# Fitting a nanobody to an Actinomyces DUF6440 protein

The starting design is a 121-residue nanobody with no reliably predicted position on its target, a DUF6440 domain-containing protein from Actinomyces. Every structure and outcome here is computed, and none has been checked by experiment.

Target: MFKRKNKTATNDRFETVSRGRVPGTTIQDVVLRDRQTGVCYLLTSWGYGTGLSPLLDAEGKPVVLDDKPATTR

Starting nanobody: QVQLVESGGGLVQAGGSLRLSCAASGFTLSENRARWYRQAPGKEREWVAAIGADDDSTYYADSVKGRFTISRDNAKNTVYLQMNSLKPEDTAVYYCNVLKFESGIPLQSYWGQGTQVTVSA

Predicted complex (target, then binder):
């Protein structure tokens, strides 16, 4: 049984697509997706710092996931 | 070392049910969005269902909503697709898919090899 839950915000704008950590470190990486636009972001944390950036491809463009299993309400 | 193996396909009459399984190895399934796709002969692969990473949010294509249920068993590192009220148009090879962040690749898509589902009239 889990408390599942949804993280904190009630607007449901962002969803987790993937998470992991850099091997051999405490650095965590989480890929988030904006449900409205499909644009993905990389959230990373290390110790006392957290950074957020659009997830970019090799050409410097934001990664967009256009498979839309549901719409934001 | 990421591997996805589907199973559970077969031949079934219209109205029947099947449960597909997708066993994952080399990574933790619940930390990554998992999806089912299908491809019928002569058609493009189409999305069927998805289950969210970290939560149990589920999503379905309109053509299967109410008939198919996606679920996950984290202890077995396995995602399932329960297919009820099957129709001949559900005939396809069904593929498991996972999206995973990896260093050097922004978001990698992994596919299983597929399992055939055939629904006879």
């Amino acid at each position: 049984m889990f408390k599942r839950k949804n993280k904190t915000a009630t607007n449901d704008r962002f969803e987790t697509v993937s998470r992991g950590r850099v091997p051999g470190t405490t650095i965590q990486d989480v890929v988030l997706r904006d449900r409205q636009t499909g644009v993905c972001y990389l959230l990373t944390s290390w110790g006392y710092g957290t950074g957020l950036s659009p997830l970019l491809d090799a050409e410097g463009k934001p990664v967009v996931l256009d498979d839309k299993p549901a719409t934001t309400r | 070392q990421v591997q996805l193996v589907e199973s559970g396909g077969g031949l079934v009459q219209a109205g029947g049910s099947l449960r597909l399984s997708c066993a994952a190895s080399g990574f933790t399934l619940s930390e990554n969005r998992a999806r089912w796709y299908r491809q019928a002969p002569g058609k493009e692969r189409e999305w069927v269902a998805a289950i969210g990473a970290d939560d149990d949010s589920t999503y379905y294509a309109d053509s299967v909503k109410g008939r198919f249920t996606i679920s996950r068993d984290n202890a077995k590192n396995t995602v399932y697709l329960q297919m009820n009220s099957l129709k001949p148009e559900d005939t396809a090879v069904y593929y498991c898919n996972v999206l995973k962040f990896e260093s050097g690749i922004p978001l990698q898509s992994y596919w299983g090899q597929g399992t055939q589902v055939t629904v006879s009239a």

Numbering is sequential along each chain, without an antibody scheme. Each candidate is compared with the reference, the best design so far, and every substitution is in the nanobody.

## The binding loops

What happens with tyrosine in place of Phe101 and isoleucine in place of Pro106, two CDR3 residues without defined contacts?

Result: The candidate ranks about level with the start, which remains the reference. Its placement is still uncertain.

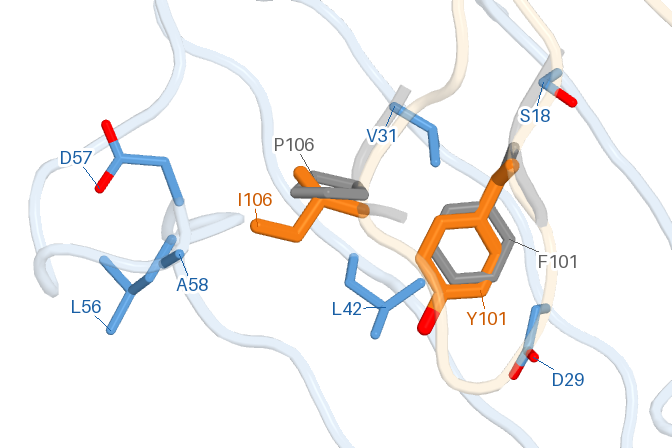
Tyr101 and Ile106 with target Asp29, Val31 and Leu56, showing old side chains in gray, new ones in orange and the target in blue. Here and below, any dashes link polar atoms that lie close in one sampled model; some don't hold up in repeat predictions, and the text doesn't count them.

How about serine in place of Arg33 in CDR1 and glutamine in place of Lys100 in CDR3, neither with an established partner?

Result: This pair ranks lower. Two positive charges disappear, but without a dependable pose, contacts cannot explain the drop.

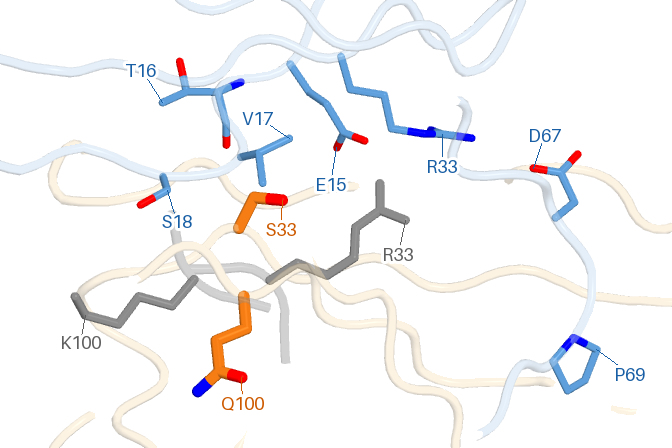
Ser33 and Gln100 with target Glu15, Ser18 and Asp67.

What follows from leucine in place of Asp54 in CDR2 and tyrosine in place of Phe101, again without defined contacts?

Result: Ranking far higher, this becomes the reference. Leu54 rests against target Thr16 and Arg19. Tyr101 makes a backbone hydrogen bond to target Ser18 and lies against Asp29, Val31, Leu42 and Leu55. Burying nonpolar surface probably helps, though neither substitution is tested alone.

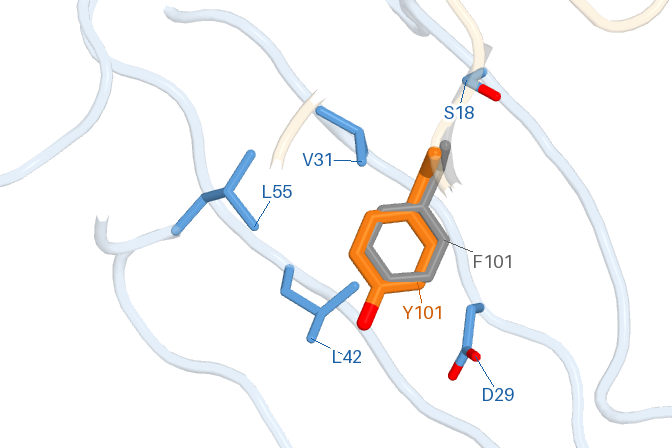
Tyr101 with target Ser18, Asp29, Val31, Leu42 and Leu55.

## The target surface around Val17

CDR3's Pro106 touches target Leu55, Asp57 and Val63, while Leu107 touches target Val17, Val31 and Leu55. What comes of glycine in place of Pro106 and isoleucine in place of Leu107?

Result: The candidate ranks lower. Gly106 has no lasting contact, Ile107 trades target Val17 for Cys40, and the nanobody's Ala53 also leaves Val17. Poorer coverage of that valine may contribute.

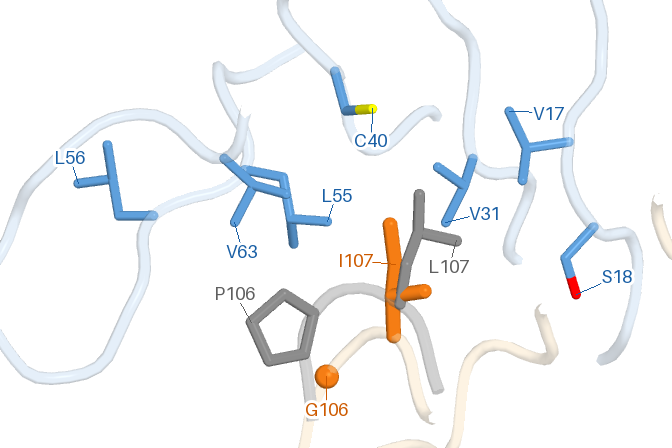
Gly106 and Ile107 with target Val17, Val31, Cys40 and Leu55.

Ala53 in CDR2 sits against target Thr16 and Val17, and Lys100 grazes target Ser18. How do glutamine in place of Ala53 and leucine in place of Lys100 fare?

Result: They rank far lower, and the pose becomes uncertain. Glutamine may crowd the target strand, but either substitution could be responsible.

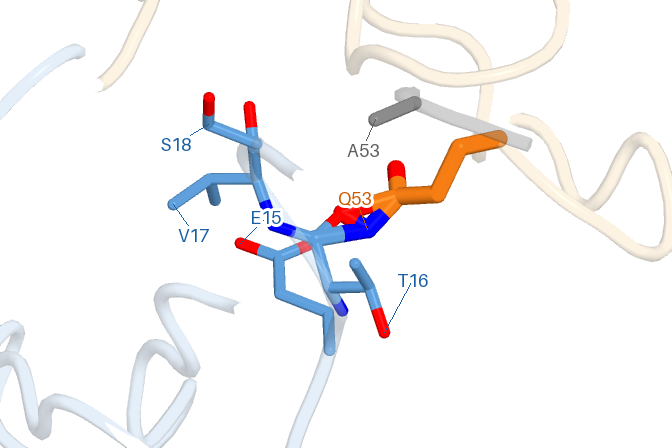
Gln53 with target Thr16 and Val17.

Asn32 in CDR1 hydrogen-bonds to target Ser18. What does serine in place of Asn32 do?

Result: It ranks lower. Ser32 only brushes target Val17 and Ser18, and is probably too short to keep the bond.

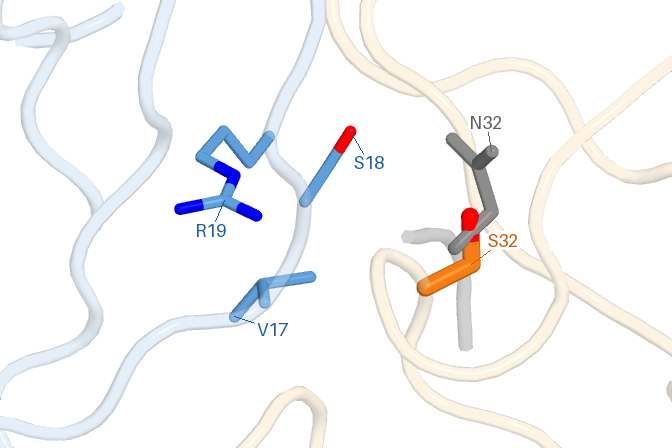
Ser32 with target Val17, Ser18 and Arg19.

Tyr101 covers the target's Val31 and Leu42 patch, and Pro106 meets target Leu55, Asp57 and Val63. What about lysine in place of Tyr101 and tyrosine in place of Pro106?

Result: The candidate ranks far lower, with no reliable placement. Charge on a largely nonpolar patch is one plausible cause, and bulk at 106 another.

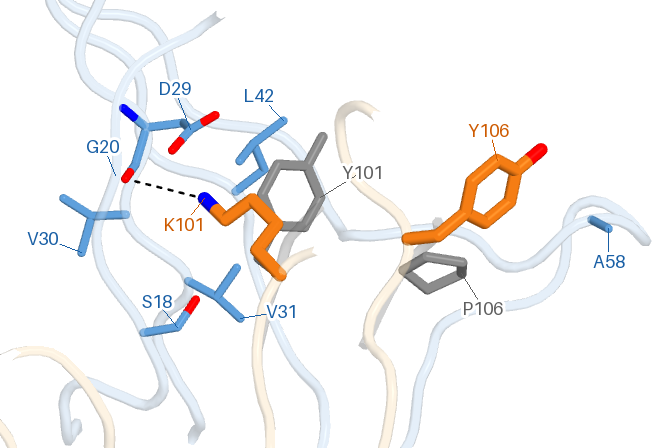
Lys101 and Tyr106 with target Asp29, Val31, Leu42 and Ala58.

The nanobody's Arg33 forms salt bridges with target Glu15 and Asp67, though the target's own Arg33 is close. It also touches target Val17 and bonds with it backbone to backbone. What is the effect of leucine in place of Arg33?

Result: Leucine ranks far lower, leaving the pose unresolved. Its inability to form those salt bridges probably contributes.

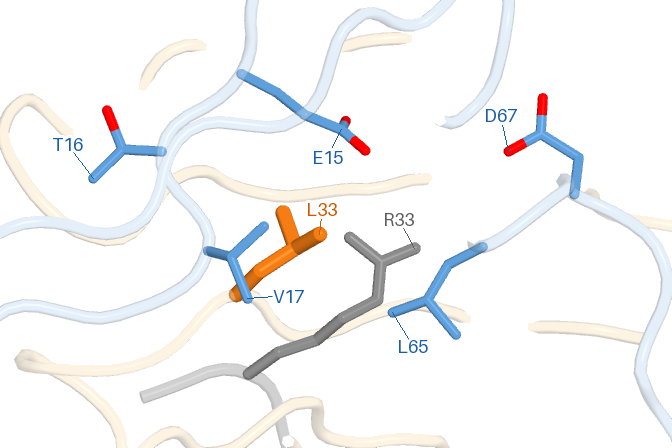
Leu33 with target Glu15, Val17 and Asp67.

## The flanks of the site

Neither Gly52 in CDR2 nor Ser103 in CDR3 touches the target consistently. What happens with valine in place of Gly52 and histidine in place of Ser103?

Result: This candidate ranks higher, and both substitutions carry forward. Val52 meets target Glu15, and His103 grazes target Val22 and Asp29. The nanobody's Tyr59 gains contact with target Glu15 and its Arg33 with Leu65, while its Ala53 loses Val17 and its Pro106 loses Val63. The larger side chains may fill gaps, but their shares cannot be separated.

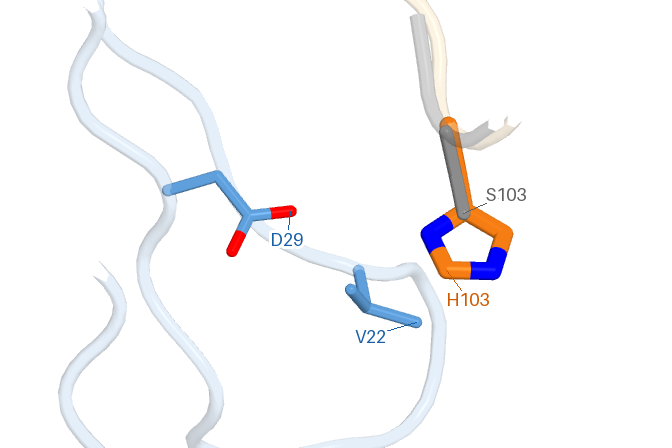
His103 with target Val22 and Asp29.

Leu54 lies against target Thr16 and Arg19. How does glutamate in place of Leu54 compare?

Result: It ranks far lower and has no dependable pose. Despite the nearby arginine, this spot seems to prefer nonpolar packing to an acid, consistent with the starting aspartate.

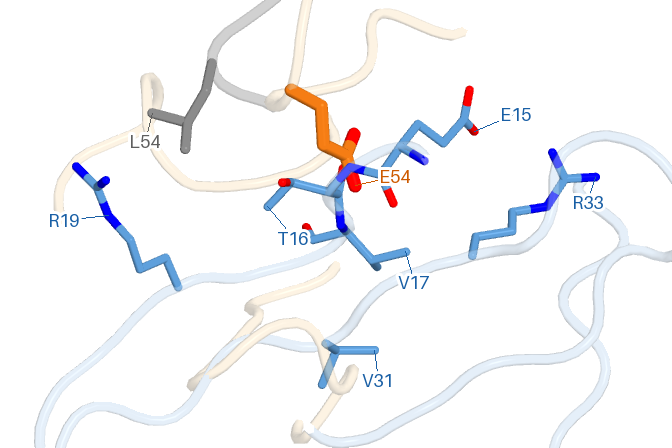
Glu54, overlaid on the earlier pose, with target Thr16 and Arg19.

With Leu54 on those same partners and Tyr101 over target Val31 and Leu42, what do isoleucine in place of Leu54 and glutamate in place of Tyr101 bring?

Result: Together they rank far lower, with placement uncertain. Glutamate beside target Asp29 and nonpolar side chains looks unfavorable, though isoleucine's different branching could also matter.

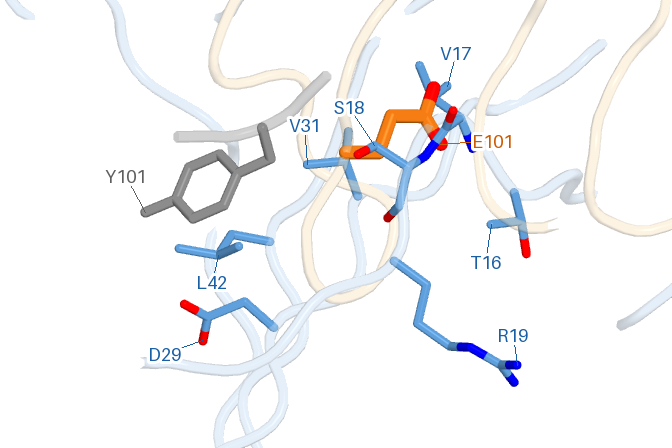
Glu101, overlaid on the earlier pose, with target Asp29, Val31 and Leu42.

The nanobody's Arg33 now touches target Leu65 as well as Glu15, Val17 and Asp67. What about histidine in place of Arg33?

Result: Histidine ranks far lower and yields no trustworthy pose. Shorter and mostly neutral, it probably cannot span both acids.

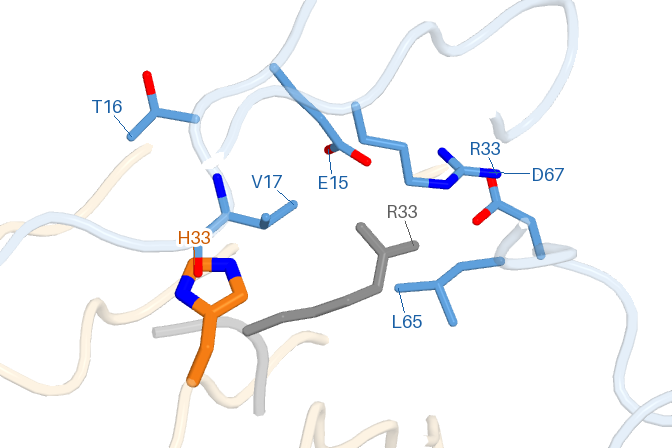
His33 with target Glu15, Leu65 and Asp67.

## The CDR3 tip and the neighboring loops

Pro106 now touches only target Leu55. What does glycine in place of Pro106 do alone?

Result: It ranks higher and becomes the reference. Gly106 makes no lasting contact and the nanobody's Tyr101 loses target Leu55, so the gain may come from loop flexibility. The earlier glycine candidate may have suffered from Ile107, although its background also differed.

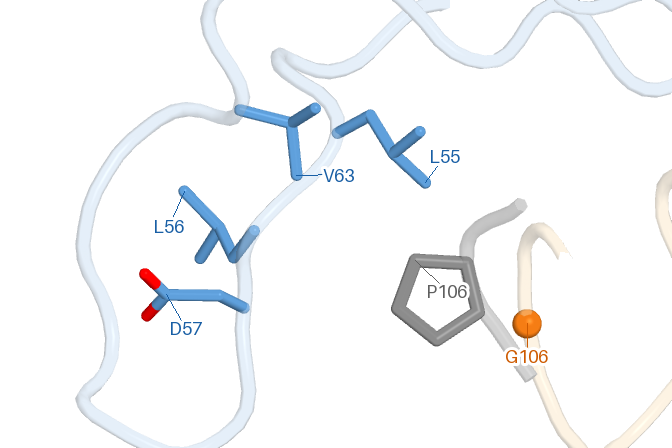
Gly106 with target Leu55, Asp57 and Val63.

The nanobody's Arg33 still bridges target Glu15 and Asp67. What follows from aspartate in place of Arg33?

Result: The candidate ranks lower. Asp33 keeps the backbone bond and packing with target Val17, but the salt bridges go, the pose shifts, and framework Tyr37 loses its hydrogen bond to target Asp67's backbone. The contacts do not explain why reversing the charge costs less than leucine or histidine did.

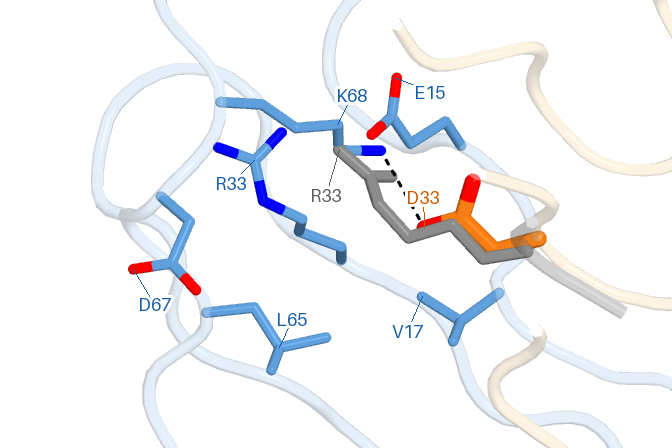
Asp33 with target Glu15, Val17 and Asp67.

Ala53 touches target Thr16, and Leu54 touches target Thr16 and Arg19. How do serine in place of Ala53 and alanine in place of Leu54 fare?

Result: The pair ranks lower. Ser53 hydrogen-bonds to target Thr16's backbone, and the nanobody's Asp55 and Ser57 engage target Arg35. However, Ala54 makes no steady contact and Tyr37 loses its bond to the target. These losses seem to outweigh the new polar contacts.

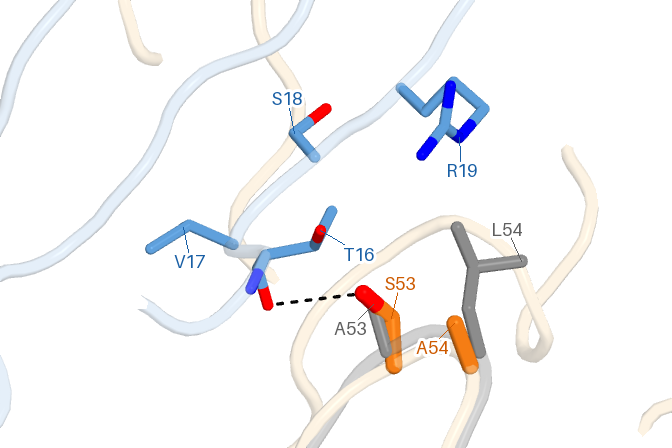
Ser53 and Ala54 with target Thr16 and Arg19.

What about glycine in place of Ala53 alone, removing the methyl group beside target Thr16?

Result: Glycine ranks lower. It scarcely reaches Thr16, although the nanobody's Asn32 gains packing with target Ser18 and its Asp55 a salt bridge with target Arg35. The methyl probably provides a snug fit or steadies the loop.

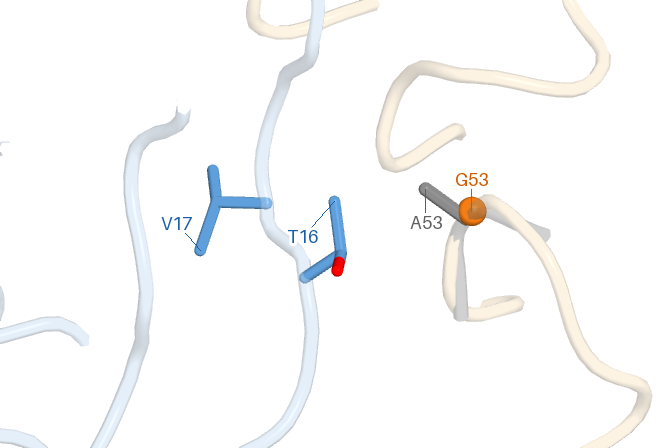
Gly53 with target Thr16 and Val17.

Asn32 bonds to target Ser18, and Val52 rests against target Glu15. What comes of phenylalanine in place of Asn32 and histidine in place of Val52?

Result: The candidate ranks far lower, without a settled pose. Phenylalanine cannot supply the side-chain hydrogen bond, and either ring may crowd the interface.

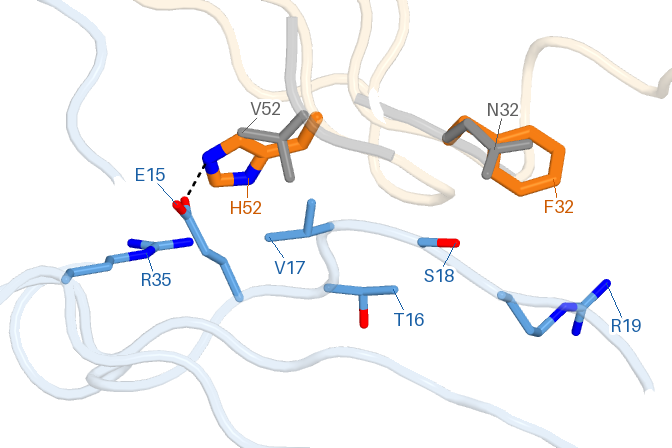
Phe32 and His52 with target Glu15 and Ser18.

## What the target wants

The best design carries Val52, Leu54, Tyr101, His103 and Gly106. It ranks far higher than the start, with a confidently predicted interface.

Final nanobody: QVQLVESGGGLVQAGGSLRLSCAASGFTLSENRARWYRQAPGKEREWVAAIVALDDSTYYADSVKGRFTISRDNAKNTVYLQMNSLKPEDTAVYYCNVLKYEHGIGLQSYWGQGTQVTVSA

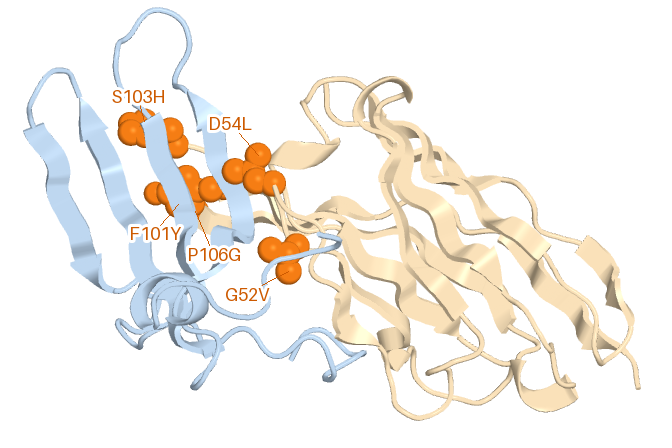
The final complex, with the target pale blue, the nanobody pale orange and the changed side chains as orange spheres.

The predictions favor CDR1 running along the target strand from Glu15 to Arg19. The nanobody's Arg33 supplies a long positive side chain between target Glu15 and Asp67, and its Asn32 a hydrogen bond to Ser18. Though never varied, its Glu31 pairs with target Arg19, and its Arg35, Tyr37 and Trp47 gather around target Asp67.

In CDR2, they favor nonpolar side chains: valine at 52 against target Glu15, a small alanine at 53 against Thr16, and leucine at 54 across Thr16 and Arg19. In CDR3, they favor aromatic Tyr101 over target Val31 and Leu42, Leu99 and Leu107 around target Val17, and flexible Gly106. His103 ends up touching target Val22 and Ile27 and hydrogen-bonding to Asp29.

The predictions disfavor replacing the nanobody's Arg33, shortening Asn32, stripping Ala53 to glycine or placing an acid at 54. Charge at 101 and extra bulk at 32, 52, 53 or 106 also look risky, though that evidence comes only from paired substitutions.